User: What is the target, and what is the site like?

Advisor: The target is a penicillinase repressor from Bombilactobacillus. The site lies mainly on helices toward its C-terminal end, where aromatic and aliphatic side chains mix with charged ones. All structures and outcomes here are computed, and none comes from an experiment.

User: The target sequence is: MKRLTRRETDIMHVLWNATEALSARDIAQANPEISQNTIQSLIKKLLDENFIKVDGFKSTGTIYTRKFVPNISEQEYFFTTVSKKSFQKYLTAFITDNNNARELQDLKTKVNKRLKELQ

The starting binder, a 64-residue minibinder with three helices, is: NEEAEIARFLARTSRRMQQQQQQQQQQGEGEDAEAEAYLEALVEVIVPFFRDDPEFEREFFRRV

This is the structural model for those sequences.
Amino acid sequence: MKRLTRRETDIMHVLWNATEALSARDIAQANPEISQNTIQSLIKKLLDENFIKVDGFKSTGTIYTRKFVPNISEQEYFFTTVSKKSFQKYLTAFITDNNNARELQDLKTKVNKRLKELQ
Amino acid sequence: NEEAEIARFLARTSRRMQQQQQQQQQQGEGEDAEAEAYLEALVEVIVPFFRDDPEFEREFFRRV
Repeated sequence: MKRLTRRETDIMHVLWNATEALSARDIAQANPEISQNTIQSLIKKLLDENFIKVDGFKSTGTIYTRKFVPNISEQEYFFTTVSKKSFQKYLTAFITDNNNARELQDLKTKVNKRLKELQ
Repeated sequence: NEEAEIARFLARTSRRMQQQQQQQQQQGEGEDAEAEAYLEALVEVIVPFFRDDPEFEREFFRRV
């Protein structure tokens, strides 16, 4: 899978944090350091590479503006850029260096609860 | 640096979880709420991983 540039990542983070599909204007407003022309170019590239897809339209009278959602989750992308081994190492350090037994027990409980919910 | 990328990813996920807790009007703003949101972020990352790798799940629970 292609690794995203900094600006492409900035757009994806806006979409991953959103609770609804966003228009190009919404994305531009969330990334004010990026010009609107650049936003349009980045959206086209993200569409062509299947990182985002069109999910509805916003109508303001006779004008229809496309709205976008991520086609890949932040977790899915994260694991294409960070190895399983590196994540396991991080998690091991978190557990080993953690002096809070209550926090570790809470983590264990939350994981078990989540696993049961997916059954 | 992959460790830094992991930390940033979890921090972003944690902030999203903390905002969701605020909407539910739970006790939300403090050290305990931040720690809770961080644990929820770890859970969200770990659980899909366990579904595809039962041996990793087993090793995780051995250490905890």

Each round mutates the running best and is compared with it. What happens with E2→K and I6→M in the binder's first helix?

Advisor: Predicted affinity is lower, so the starting design stays. Binder E2 rests against target V82 and hydrogen-bonds to S86, whereas lysine only grazes S86. M6 keeps the isoleucine's contacts with target F78, V82, F87 and Y90. The lost hydrogen bond may matter, but the two mutations cannot be separated.

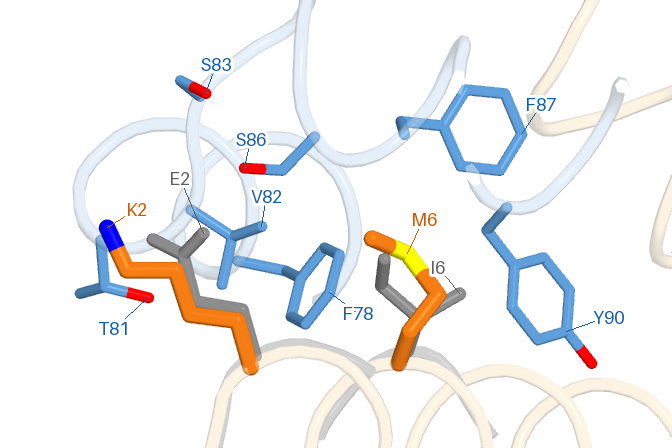
I6→M and E2→K near target F78, V82, S86, F87 and Y90, with old side chains gray, new ones orange and target residues blue. Only one of the repeated predictions is pictured each time, with dashes for its possible hydrogen bonds; the text goes by what most predictions agree on, which may be fewer bonds.

User: What about L10→F with D53→V?

Advisor: Predicted affinity is essentially unchanged, and neither is kept. Binder L10 touches target Y90, while phenylalanine finds no stable partner. In a binder loop, V53 still lies against target K84 but cannot form the aspartate's salt bridge. New nonpolar contacts elsewhere may offset these losses.

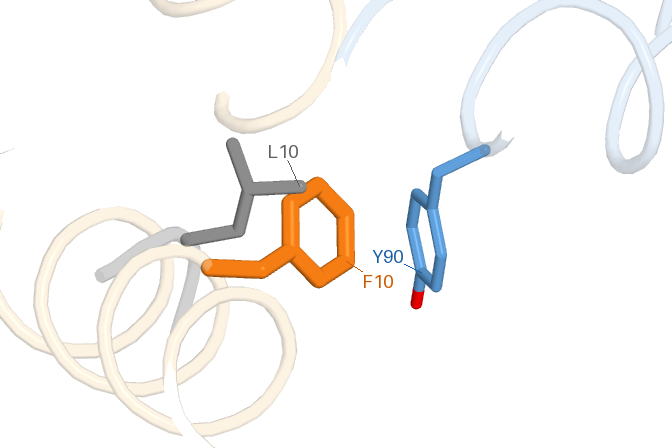
L10→F beside target Y90.

User: And L39→Y with E44→P, in the second helix?

Advisor: Predicted affinity falls, and both are dropped. Compared with leucine, Y39 gains hydrogen bonds to target N98 and E103 but leaves K110. P44 loses the glutamate's salt bridge to target R114 and its backbone hydrogen bond to Q75. Proline can also distort a helix, so it may be masking any benefit from the tyrosine.

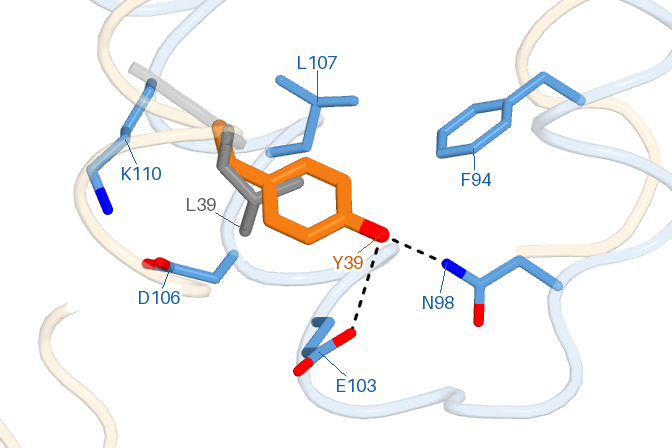
L39→Y near target N98, E103, L107 and K110.

User: What does I46→A do?

Advisor: Predicted affinity rises, and this becomes the running best. Alanine touches target F87 and L91 just as isoleucine does, while binder L39 now reaches target F94 and binder V45 reaches target Q75. The contacts do not fully explain the gain, but a smaller side chain may let the second helix settle more comfortably.

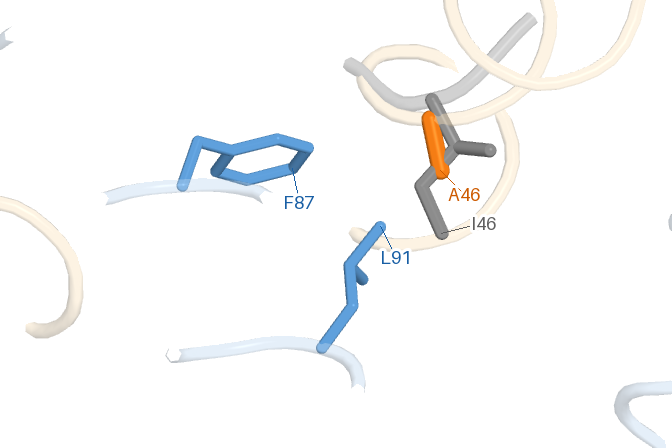
I46→A facing target F87 and L91.

User: How does L42→V fare, one helical turn away?

Advisor: It is inferior by the score, so leucine stays. Binder L42 nestles against target L91 and F94, while the shorter valine only brushes L91 and L107. Binder A46 also loses target F87. This position seems to need leucine's reach into the nonpolar surface.

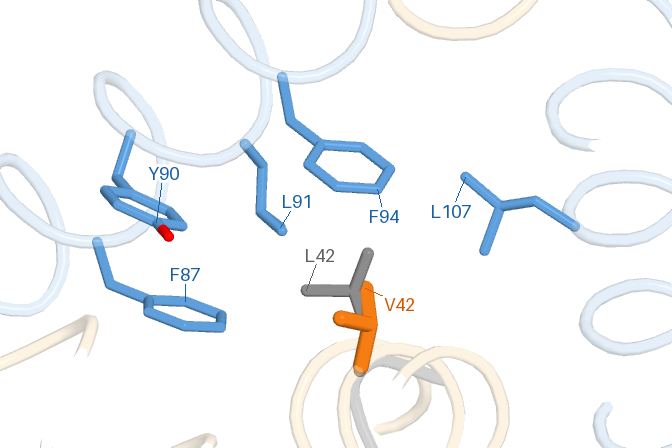
L42→V among target F87, L91, F94 and L107.

User: And L42→V together with V45→W?

Advisor: Predicted affinity falls sharply, and the pair is discarded. Binder V45 sits against target Q75, F79 and F87, but the mutant has no reliable predicted placement, so its contacts cannot be read. Since L42→V alone costs less, tryptophan probably adds to the damage, perhaps by crowding the target's rings.

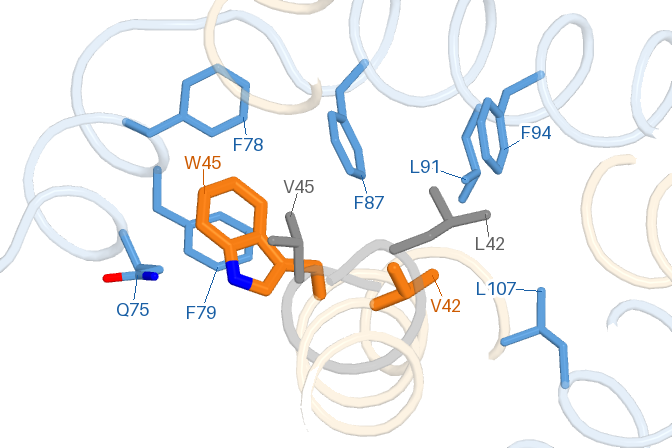
V45→W and L42→V, with target F79, F87, L91 and F94.

User: What comes of E57→D in the third helix?

Advisor: Predicted affinity decreases, so glutamate remains. Binder E57 only skims target L115, and aspartate has no consistent contact. That small difference explains little, though aspartate's weaker tendency to form helices could contribute.

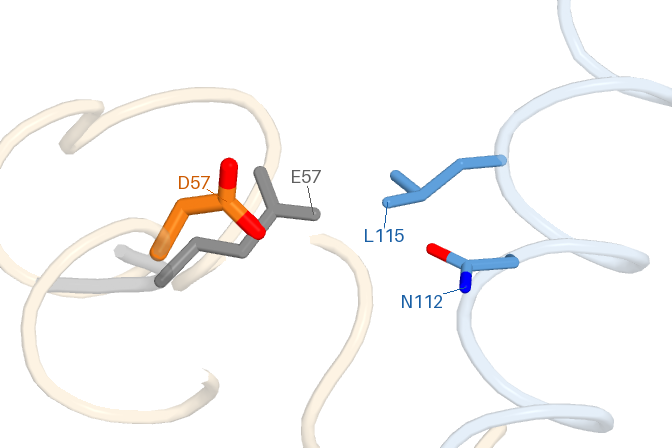
E57→D near target N112 and L115.

User: What about A35→R with E40→D?

Advisor: Predicted affinity is higher, and both join the running best. Binder A35 has no regular partner, whereas arginine reaches target F94 and forms a salt bridge with E103. D40 keeps the glutamate's salt bridge to target K110, though it lies less closely against that lysine. The added charge pair is a plausible cause, but neither mutation is tested alone.

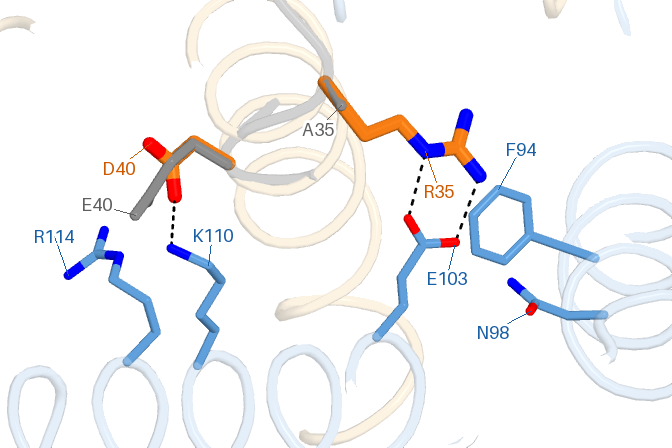
E40→D and A35→R near target F94, E103 and K110.

User: How do E2→Q, P48→V and R51→E do together?

Advisor: Predicted affinity increases, and all three are carried forward. Q2 keeps the glutamate's contacts with target V82 and S86 and adds hydrogen bonds to the backbone of T81 and S83. Its amide can donate hydrogen bonds as well as accept them, which suits an exposed loop.

V48 rests on target F79, where proline has no lasting contact, and may also regularize the helix. E51 gives up the arginine's faint contact with target L115 and L118. The credit belongs to the set as a whole.

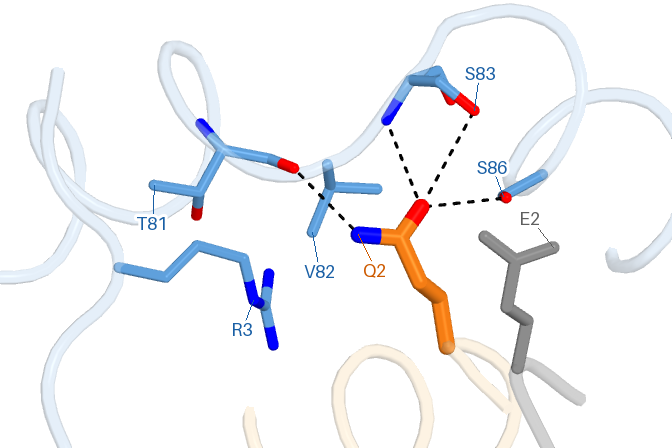
E2→Q beside target T81, V82, S83 and S86.

User: What happens with Q2→E, E3→D and L39→V?

Advisor: This combination is inferior by the score and is not kept. E2 hydrogen-bonds to target S83 and S86 but loses the glutamine's hold on T81 and V82. Binder position 3 is marginal with either acid. V39 keeps target E103 and trades the leucine's F94 and K110 contacts for L107. The cost could come from either end of the interface.

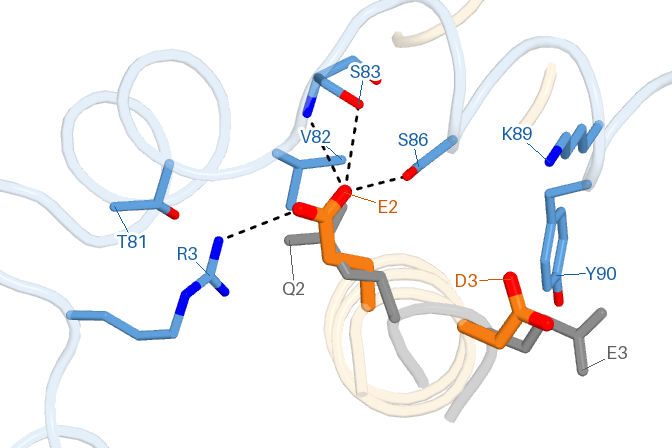
Q2→E and E3→D near target T81, V82, S83, S86 and Y90.

User: And I6→L with R16→Q?

Advisor: Predicted affinity is much lower, and the running best stands. Leucine keeps target F78, F87 and Y90 but misses V82 and S86, which isoleucine reaches. Neutral Q16 loses the arginine's salt bridge to target E74. Both shape and charge may therefore contribute.

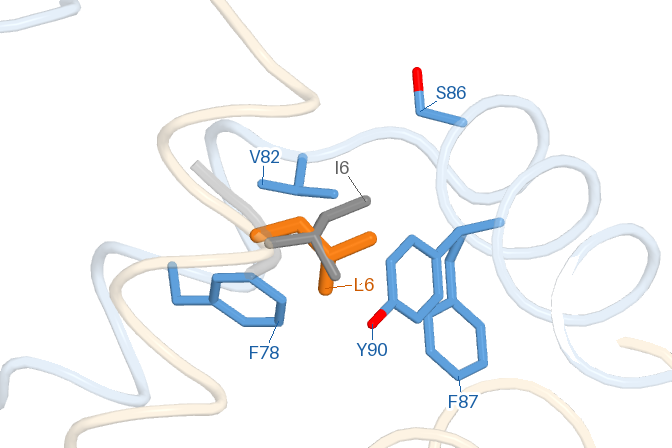
I6→L among target F78, V82, S86, F87 and Y90.

User: What do Q2→M and L42→M give?

Advisor: Predicted affinity decreases greatly, so both are set aside. M2 still touches target V82 and S86 but makes none of the glutamine's hydrogen bonds. In the running best, L42 spans target F87, L91, F94 and L107, while methionine retains only F94. As with valine, being nonpolar may not suffice without leucine's shape, although the mutation at position 2 clouds the comparison.

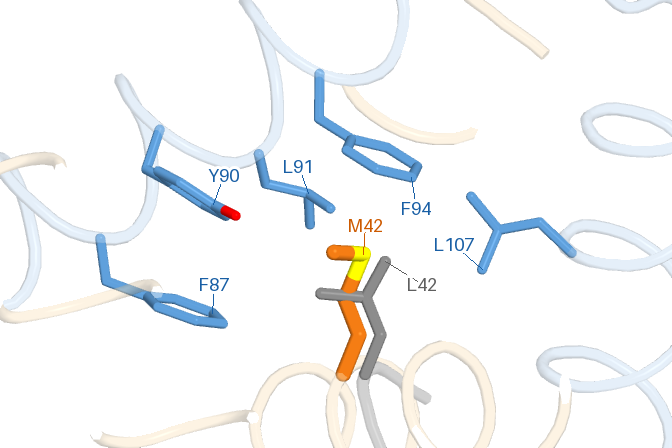
L42→M near target F87, L91, F94 and L107.

User: How about Q2→I, I6→W and F61→D?

Advisor: The result is far inferior by the score, and none is retained. I2 loses the glutamine's hydrogen bonds. W6 keeps the isoleucine's partners, adding target F79 and a hydrogen bond to S86. In the third helix, F61 covers target K108, V111, N112 and L115, while aspartate holds none of them. The losses at binder positions 2 and 61 could outweigh anything tryptophan offers.

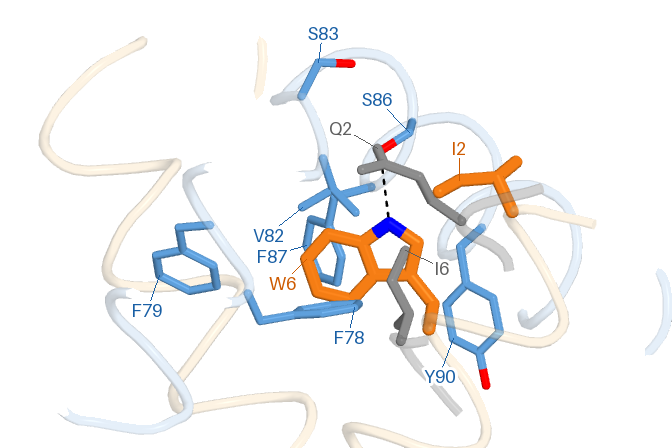
I6→W and Q2→I near target F78, F79, V82, S86 and Y90.

User: What does I6→K do by itself?

Advisor: Predicted affinity falls steeply, so isoleucine stays. Of its partners, target F78, V82, S86, F87 and Y90, lysine keeps only F78. The binder shifts, and its Q2 loses the hydrogen bonds to target T81, S83 and S86. A charge is probably poorly tolerated in this largely nonpolar pocket.

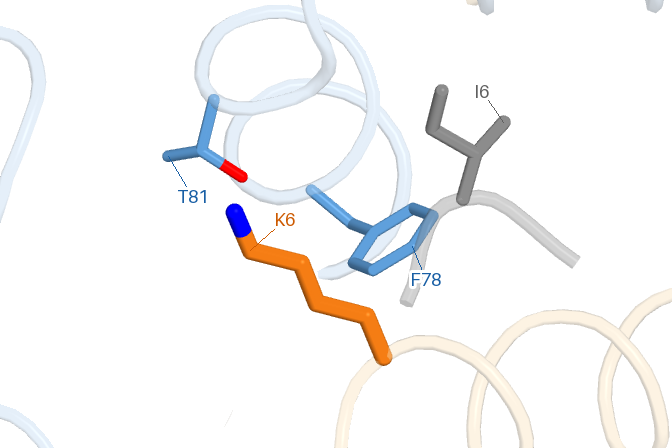
I6→K near target F78 and T81, with the old binder laid onto the new pose.

User: And V45→G?

Advisor: Predicted affinity is far lower, and valine is retained. Binder V45 fits against target F78, F79 and F87, whereas glycine scarcely meets F79 and F87. Removing the side chain probably leaves a gap and loosens the helix. Together with the tryptophan round, this suggests a modest nonpolar side chain fits here.

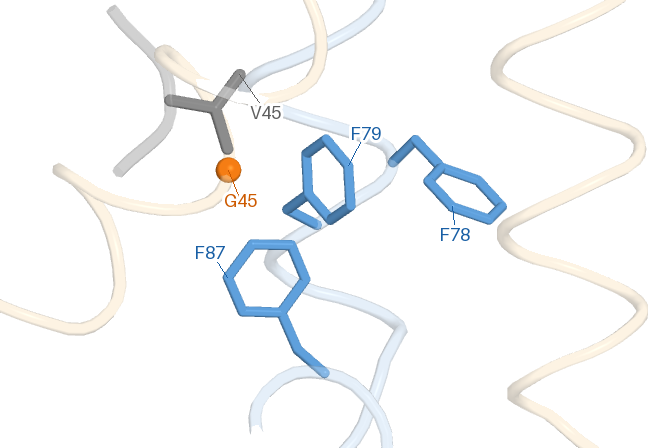
V45→G facing target F78, F79 and F87.

User: What is the effect of V43→Y?

Advisor: There is a large decrease in predicted affinity, so the mutation is dropped. Tyrosine touches target K110, V111 and R114, as valine does, but its neighbors suffer. Binder E36 and L39 lose target K110, and binder L42 loses target L107. The bulky ring may push the helices apart.

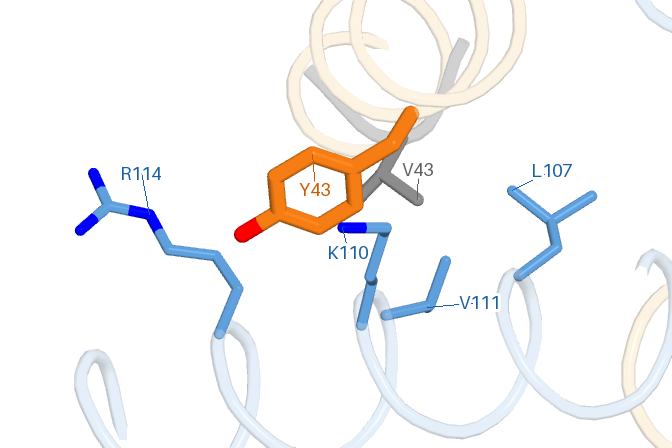
V43→Y near target L107, K110, V111 and R114.

User: How does F56→W turn out?

Advisor: It is inferior by the score, and phenylalanine stays. Both rings lie against target F87, Q88 and L91. With tryptophan, the hydrogen bond to target Q88 comes from binder D53 instead of E59, and binder R63 loses target T92. The larger ring may nudge the third helix out of place.

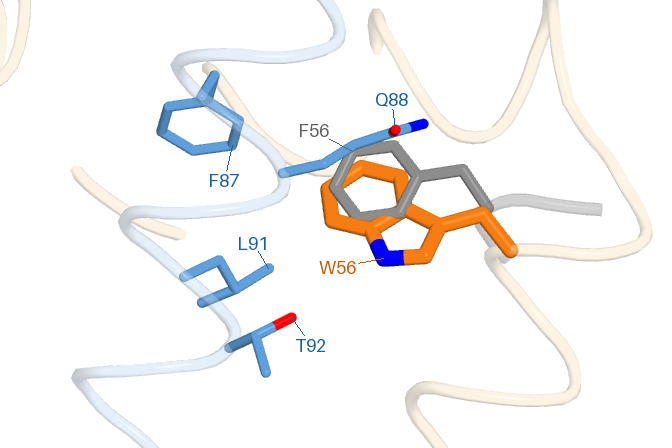
F56→W beside target F87, Q88, L91 and T92.

User: What about E36→R?

Advisor: Predicted affinity stays about level, and the running best is unchanged. Binder E36 forms a salt bridge with target K110 but also sits near the like-charged D106. Arginine only grazes K110. Losing an attraction and a repulsion together may roughly cancel out.

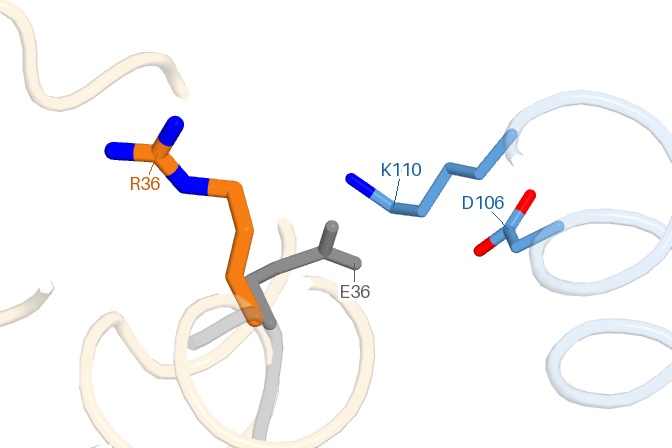
E36→R near target D106 and K110.

User: Which design is best overall?

Advisor: It is the one carrying I46→A, A35→R, E40→D, E2→Q, P48→V and R51→E. Its predicted affinity is far higher than the starting design's, and its interface is modelled with confidence.

Its sequence is: NQEAEIARFLARTSRRMQQQQQQQQQQGEGEDAEREAYLDALVEVAVVFFEDDPEFEREFFRRV

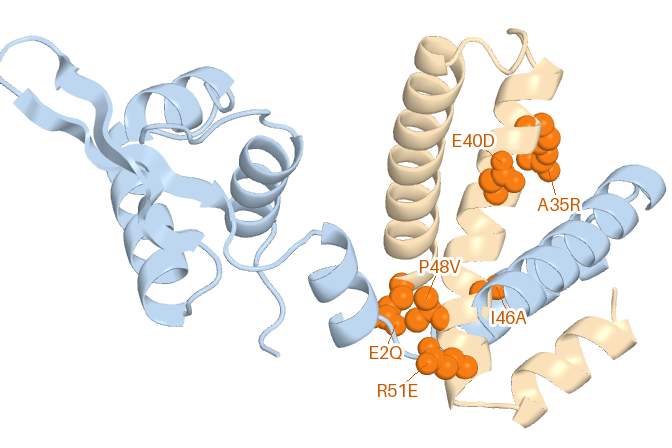
The whole final complex, with the target pale blue, the binder pale orange and side chains that differ from the start as orange spheres.

User: What does this target want from a binder?

Advisor: The predictions favor closely sized nonpolar side chains at the center. Binder I6 fills the pocket around target F78, V82, F87 and Y90. Binder L42 reaches target L91 and F94, V43 meets V111, and V45 lies against F79 and F87. At binder position 46, alanine is preferred to isoleucine. In the third helix, F56, F60 and F61 cover the target surface from F87 to L115, though F60 is untested and F61 changes only alongside other mutations.

Around that center, the predictions favor complementary polar groups: binder Q2 at the target loop from T81 to S83, R35 at target E103, D40 at K110, E44 at R114 and R16 at E74. The evidence for these comes from combined mutations, so their individual worth is less certain. The charge at binder position 36 seems to matter little.

The clearest things to avoid, by prediction, are lysine at binder position 6, shortening L42 or E57, removing the side chain at 45, and adding bulk at 43, 56 and probably 45. An added contact seems to help only if the neighboring residues can keep their fit.